A nanobody against the protein component of ribonuclease P: reading an interface one substitution at a time

Some protein surfaces offer a binder one clear kind of chemistry, such as a greasy pocket or a charged ridge. This one offers several at once. Aromatic and aliphatic side chains lie exposed on strands and loops, and lysines, arginines and acidic residues stand close around them. A binder has to cover the greasy part without burying a charge that has no partner, and it has to answer the charges without giving up its own greasy contacts.

The target is the protein component of ribonuclease P from a Flavobacteriales bacterium; in bacteria, this protein assists a catalytic RNA that trims precursor transfer RNAs. The binder is a nanobody, a single antibody domain that reaches its target mainly through three loops, CDR1, CDR2 and CDR3. Its residues are numbered here in sequence along the chain, not by an antibody scheme. Both the structures and the verdicts on binding come from computation; nothing was measured in a laboratory, and whether any of these designs really binds is unknown.

Target sequence: MSKHTFGKSHRLKSKKQIEWLFVEGNSFIEFPLRVVWLCTEATESSVQIAFSISKKSLPKAVHRNHVKRLLRDSYRRQNQALKSMVHEKGKQLQMMFIFLDKQLWKYHDLDNKISVTLKRLQEEL

Starting nanobody sequence: QVKLEESGGGLVQAGRSLRLSCAASEHFSSFYFMGWFRQAPGKERESVAVINIVKDRISYADSVKGRFTISRDNAKKTLYLQMNSLKPEDTAVYYCAALSKSDPAHLSWGQGTQVTVSS

In the starting model, the nanobody's F33, in CDR1, lies against the target's S27, F28, I29 and R34, and its neighbor Y32 also touches R34. In CDR2, N52 hydrogen-bonds to the backbone of the target's S27, S59 hydrogen-bonds to R120, and R57 forms a salt bridge with E124. In CDR3, L99 packs on R34, D103 pairs with K56, H106 also rests on K56, and L107 covers F31 and L100. The backbone of P104 hydrogen-bonds to R34. This is the first incumbent, and each design below is compared with the incumbent of its moment.

The first design makes the substitution F33V in CDR1. It is expected to reduce affinity greatly, so the incumbent stays. F33 spans four target residues, whereas the model finds no reliable placement for the valine version, so no new contacts can be read. A likely reason is size: valine is much smaller than phenylalanine and can cover less of this surface.

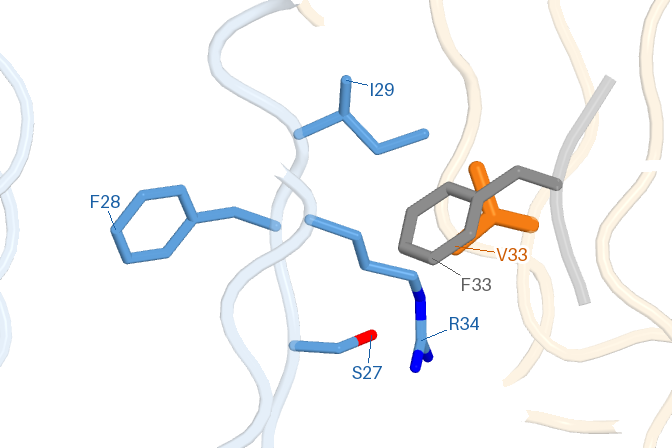
F33V in close-up, with the old side chain gray, the new one orange, and the target's S27, F28, I29 and R34 blue. Here and below, any dashes link polar atoms that lie close in one sampled model; a bond that most other predictions lack is treated as absent in the text.

The next design changes three CDR3 positions together: L99F, A105S and L107F. Predicted affinity is far lower, and the incumbent is kept. Before the change, L99 packs on the target's R34, L107 covers F31 and L100, and A105 makes only slight contact with its surroundings. Afterward the complex has no dependable pose. Two larger aromatic rings may crowd the loop, but the three substitutions cannot be separated here.

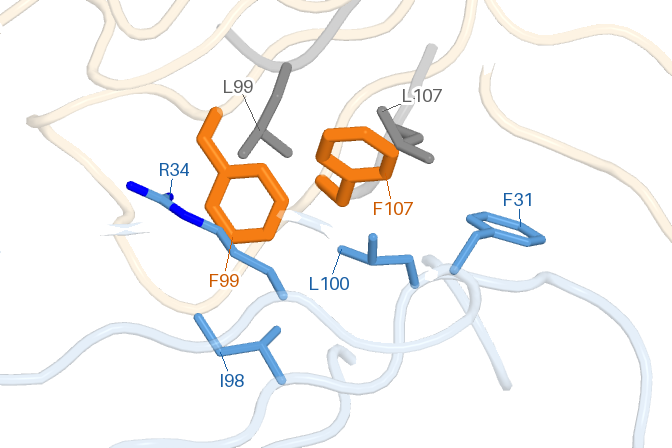
L99F and L107F in close-up, with the target's F31, R34, I98 and L100.

L99Y tests a single aromatic residue at position 99 of CDR3. The predicted effect is strongly negative, and the incumbent remains. Leucine's contact with the target's R34 is replaced by no trustworthy arrangement at all. Tyrosine is bulkier than leucine and carries a polar hydroxyl; either feature could be unwelcome here.

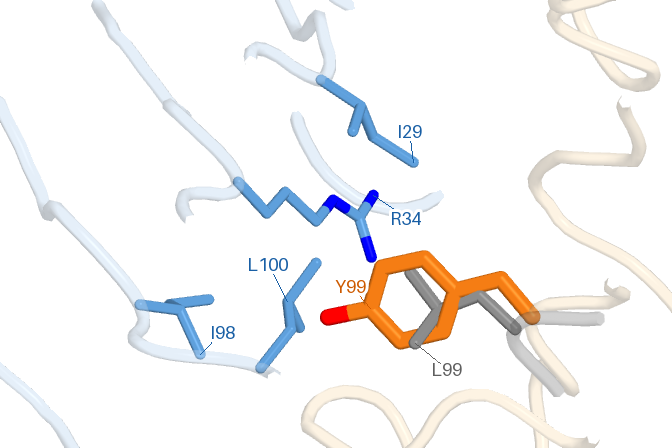
L99Y in close-up, with the target's I29, R34, I98 and L100.

A105Y places a large aromatic side chain at a CDR3 position that held a very small one. It is expected to enhance affinity, and it becomes the new incumbent. A105 only grazes the target, while Y105 packs against F22, S52, M96 and I98. The probable gain is greasy surface covered by the ring. D103 no longer packs on K56, but their salt bridge remains.

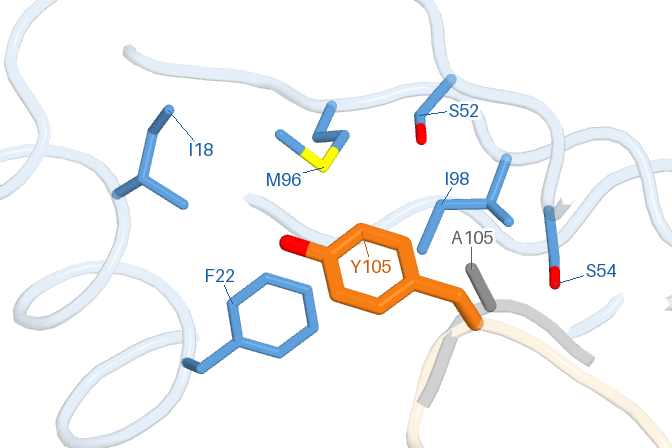
A105Y in close-up, with the target's I18, F22, S52, S54, M96 and I98.

Built on that tyrosine, another design combines F33Y in CDR1 with P104L and L107Q in CDR3. Predicted affinity drops steeply, so none of the three is carried forward. In the incumbent, F33 covers S27, F28, I29 and R34, P104 touches F22 and L107 packs on F31 and L100; the new version gives no pose firm enough to interpret. Polar glutamine is a poor match for the greasy pair that L107 covers, though the blame cannot be assigned to it alone.

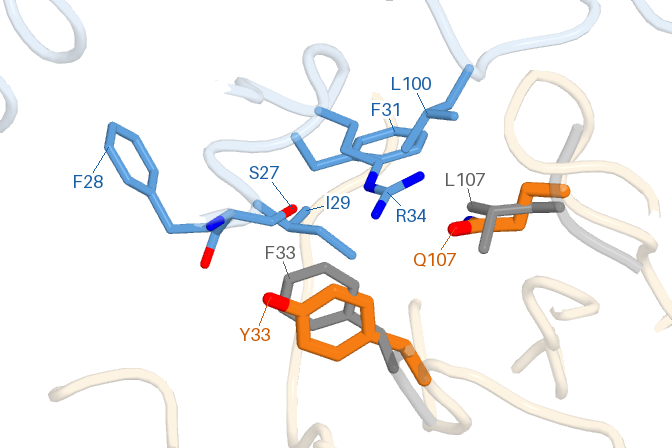
F33Y and L107Q in close-up, with the target's S27, F28, I29, F31, R34 and L100.

L99W brings the largest aromatic side chain to position 99. A severe loss of affinity is predicted, and the incumbent holds its place. Once again L99's contact with the target's R34 gives way to a model without a settled interface. As with tyrosine, excess bulk is a reasonable inference.

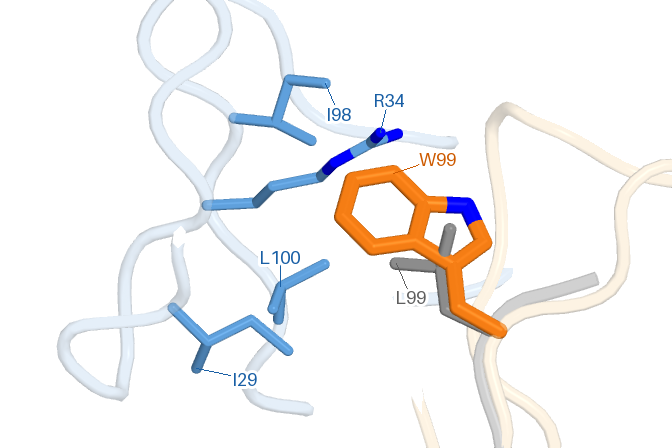
L99W in close-up, laid onto the earlier design's pose, with the target's I29, R34, I98 and L100.

L99I keeps position 99 aliphatic and changes only where the side chain branches. Predicted affinity is higher, and L99I joins A105Y in the incumbent. The contact moves from the target's R34 to L100, so a greasy side chain now meets a greasy partner. D103 again packs on K56, although the framework residue E44 loses its contact with W105. Isoleucine is no larger than leucine, which is consistent with a site that has little room for bulk.

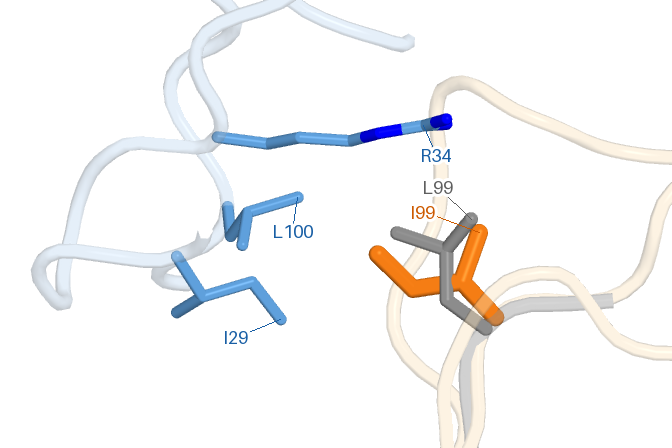
L99I in close-up, with the target's I29, R34 and L100.

F33Y now appears alone, adding one hydroxyl to the CDR1 phenylalanine. It is expected to reduce affinity, and F33 is retained. On paper the contacts look richer: Y33 hydrogen-bonds to S27 and to the backbone of S27 and F28, while still packing on F28, I29 and R34. D103's packing on K56 disappears, but the contacts as a whole do not explain the result. A longer list of hydrogen bonds is no guarantee of better predicted binding.

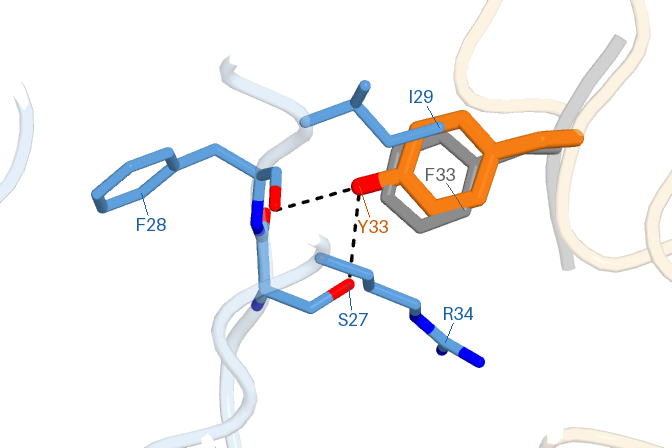
F33Y in close-up, with the target's S27, F28, I29 and R34.

F33H puts a smaller, more polar ring at the same place. Predicted affinity is essentially unchanged, so the incumbent stands. H33 keeps all four of phenylalanine's packing partners and adds a hydrogen bond to the target's S27. Elsewhere, E44, R45 and K55 pick up packing contacts, while D103 loses its own with K56. These gains and losses may roughly cancel.

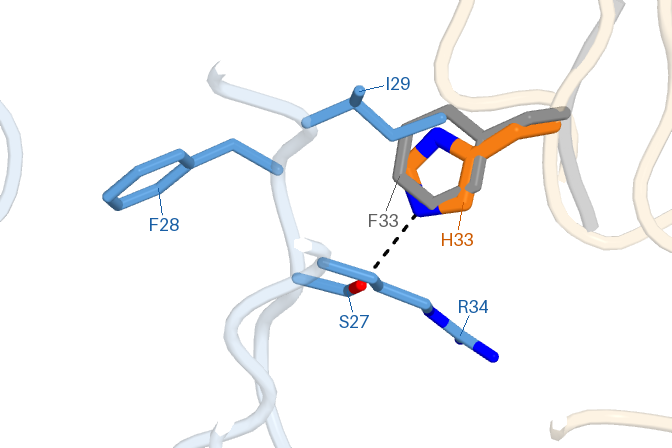
F33H in close-up, with the target's S27, F28, I29 and R34.

K55R, in CDR2, exchanges one positively charged side chain for another. The predicted effect is neutral, and K55 stays. Lysine makes only passing contact with the target's G25 and N26; arginine hydrogen-bonds to N26 and to the backbone of G25. Such bonds replace contacts with water, which may be why they bring no visible profit.

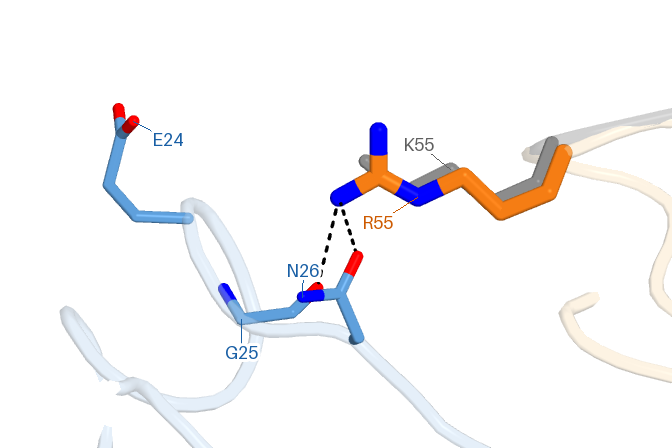
K55R in close-up, with the target's E24, G25 and N26.

S100P, Y105F and H106G come together in CDR3. Predicted affinity is lower, and all three are left behind. Position 100 has no steady target contact before or after, and F105 keeps the tyrosine's packing on F22, S52, M96 and I98. The visible loss is at position 106, where histidine's packing on K56 is reduced to slight contact with S54 and L100. Glycine has no side chain to offer, but the combination leaves its share of the effect unproven.

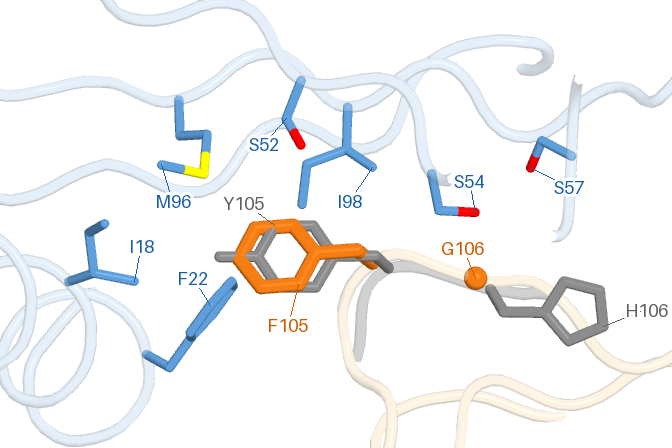
Y105F and H106G in close-up, with the target's I18, F22, S52, S54, S57, M96 and I98.

Y105E replaces the aromatic ring at position 105 with a negatively charged chain. Predicted affinity is about the same, and the incumbent keeps its tyrosine. E105 still packs on the target's F22 and I98 and gains a hydrogen bond to S52, but it gives up M96. The new polar contact may offset the lost greasy one, so this position appears to tolerate more than a ring.

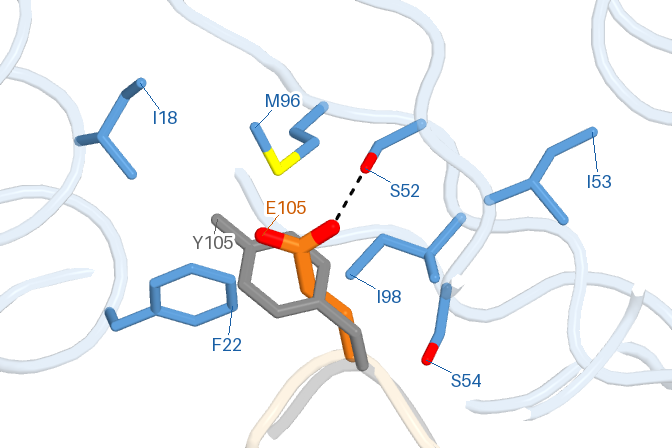
Y105E in close-up, with the target's I18, F22, S52, I53, S54, M96 and I98.

F33K sets a positive charge in the middle of the CDR1 contact. It is expected to reduce affinity drastically, and the incumbent is unchanged. The packing of F33 on S27, F28, I29 and R34 has no readable successor. Lysine's charge probably suits this spot badly, since the target's R34 is positive too.

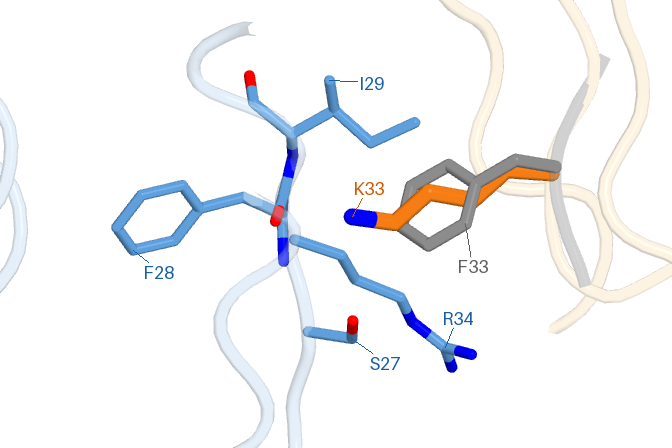
F33K in close-up, laid onto the earlier design's pose, with the target's S27, F28, I29 and R34.

F33L keeps the position greasy but removes the ring. No real change in affinity is predicted, and F33 remains. L33 touches only I29 and R34, and I99 loses its packing on L100; in exchange, Y32 reaches F22, F37 reaches I29 and R45 reaches F31. Leucine is larger than valine, which may help it to hold this site where valine does not.

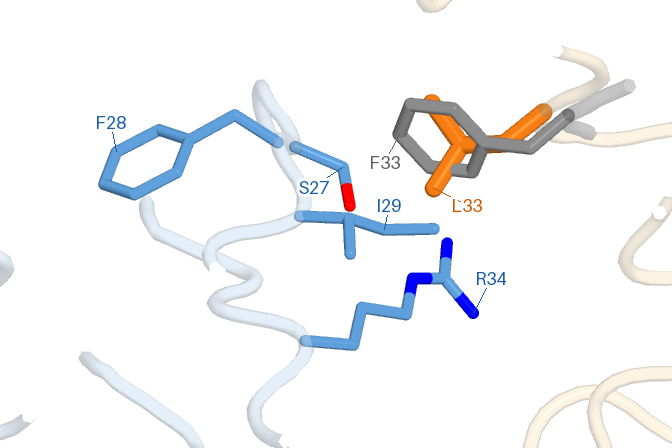
F33L in close-up, with the target's S27, F28, I29 and R34.

Y32F, Y105F and L107V form the next set, the first in CDR1 and the others in CDR3. The predicted effect is negative, so the incumbent is kept. F32 still packs on R34, and F105 preserves every packing partner of Y105. V107, however, holds L100 and loses F31, as might be expected of a shorter side chain. E44 and R45 gain framework contacts that evidently do not compensate, and the cause cannot be pinned to one substitution.

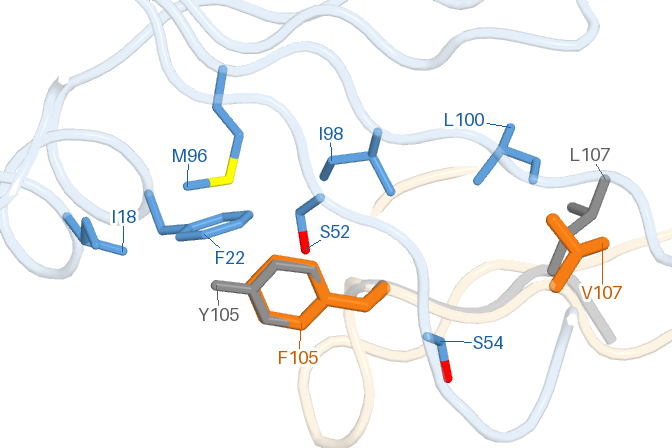
Y105F and L107V in close-up, with the target's I18, F22, S52, S54, M96, I98 and L100.

D103W trades a small acidic side chain in CDR3 for a large aromatic one. Predicted affinity falls heavily, and D103 stays. The aspartate both packs on the target's K56 and forms a salt bridge with it, whereas the tryptophan version yields no credible pose. Loss of the negative charge opposite a lysine is the simplest explanation, with added bulk as a possible second one.

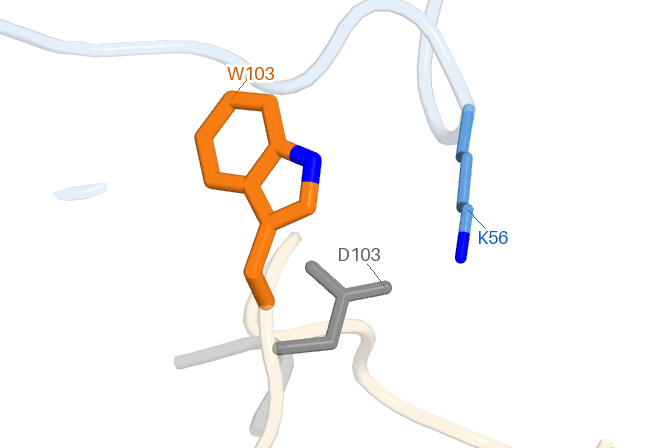
D103W in close-up, laid onto the earlier design's pose, with the target's K56.

N52Y in CDR2 is joined by P104D and L107F in CDR3. This design is predicted to bind far more weakly, and the incumbent survives. Y52 gains packing on F28 and hydrogen bonds to R120 and the backbone of I29, but N52's bond to the backbone of S27 is gone. D104 and F107 keep the contacts of the residues they replace. Elsewhere, Y32 loses R34, R57 loses its salt bridge with E124, and D103 no longer packs on K56. The lost charge pair may contribute, but which substitution causes the damage is unclear.

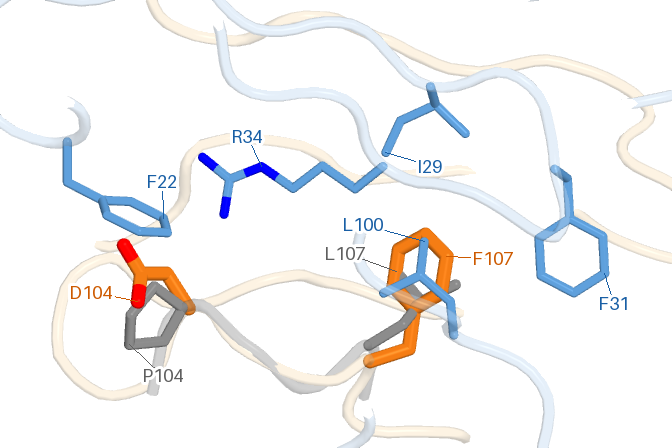
P104D and L107F in close-up, with the target's F22, I29, F31, R34 and L100.

K55N in CDR2 is combined with S100E and H106Y in CDR3. Predicted affinity is higher, and all three substitutions enter the incumbent. N55 and E100 make no steady contact with the target. Y106 does: where H106 packs only on K56, the tyrosine packs on S54, K56 and K102 and hydrogen-bonds to K102. Its larger ring and its hydroxyl plausibly account for the wider reach, although no design tests H106Y alone. D103 loses its packing on K56 but keeps the salt bridge.

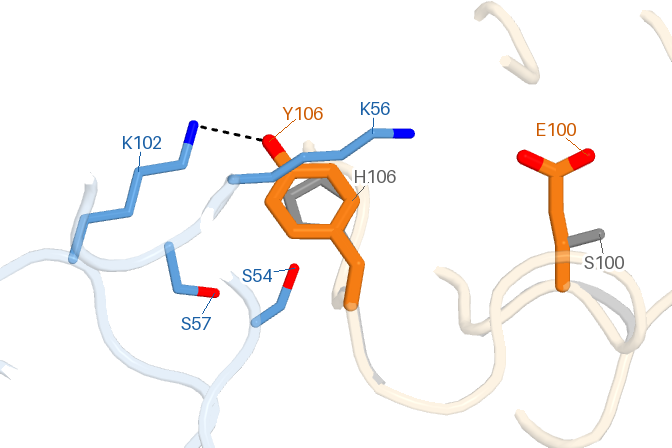
H106Y and S100E in close-up, with the target's S54, K56, S57 and K102.

That design is the overall best. It carries K55N, L99I, S100E, A105Y and H106Y, and its predicted affinity is far higher than that of the starting nanobody.

Final nanobody sequence: QVKLEESGGGLVQAGRSLRLSCAASEHFSSFYFMGWFRQAPGKERESVAVINIVNDRISYADSVKGRFTISRDNAKKTLYLQMNSLKPEDTAVYYCAAIEKSDPYYLSWGQGTQVTVSS

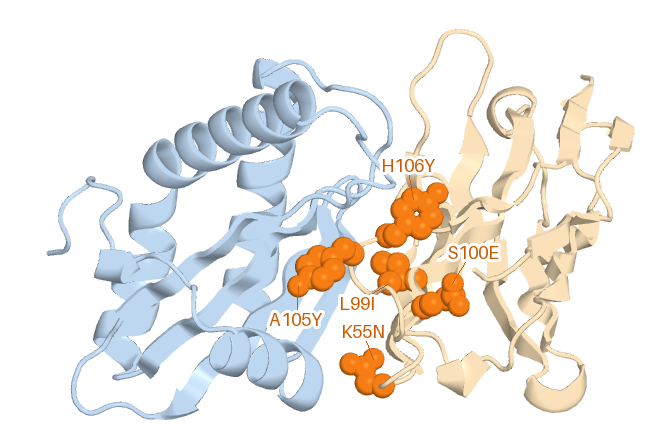
The whole final complex, with the target pale blue, the binder pale orange, and the side chains that differ from the start shown as orange spheres.

What does this target want from a binder? At position 33, facing S27, F28, I29 and R34, the predictions favor phenylalanine, with leucine and histidine about as good. Valine and lysine are to be avoided, and tyrosine is a poorer choice despite its extra hydrogen bonds. Position 99 favors a compact aliphatic side chain, isoleucine above leucine; tyrosine and tryptophan each fail there alone, and phenylalanine fails in company.

Position 105 rewards a side chain long enough to reach F22 and I98. Tyrosine is clearly predicted to be better than alanine, and glutamate matches it. Position 103 should keep its aspartate opposite K56. At 106, a tyrosine reaching K56 and K102 looks promising and glycine looks poor, but both verdicts come from combined substitutions. The same doubt covers 107, where leucine spans F31 and L100 and every replacement tried belongs to a losing set, and also 52 and 104, where the original asparagine and proline remain the cautious choice. R57 and S59, which meet E124 and R120, were never varied, so keeping them is prudent but untested.

The broader lesson is to match greasy with greasy and charge with opposite charge, to respect the limits on size, and to distrust a simple count of contacts. Several designs here gain hydrogen bonds without any predicted gain in affinity.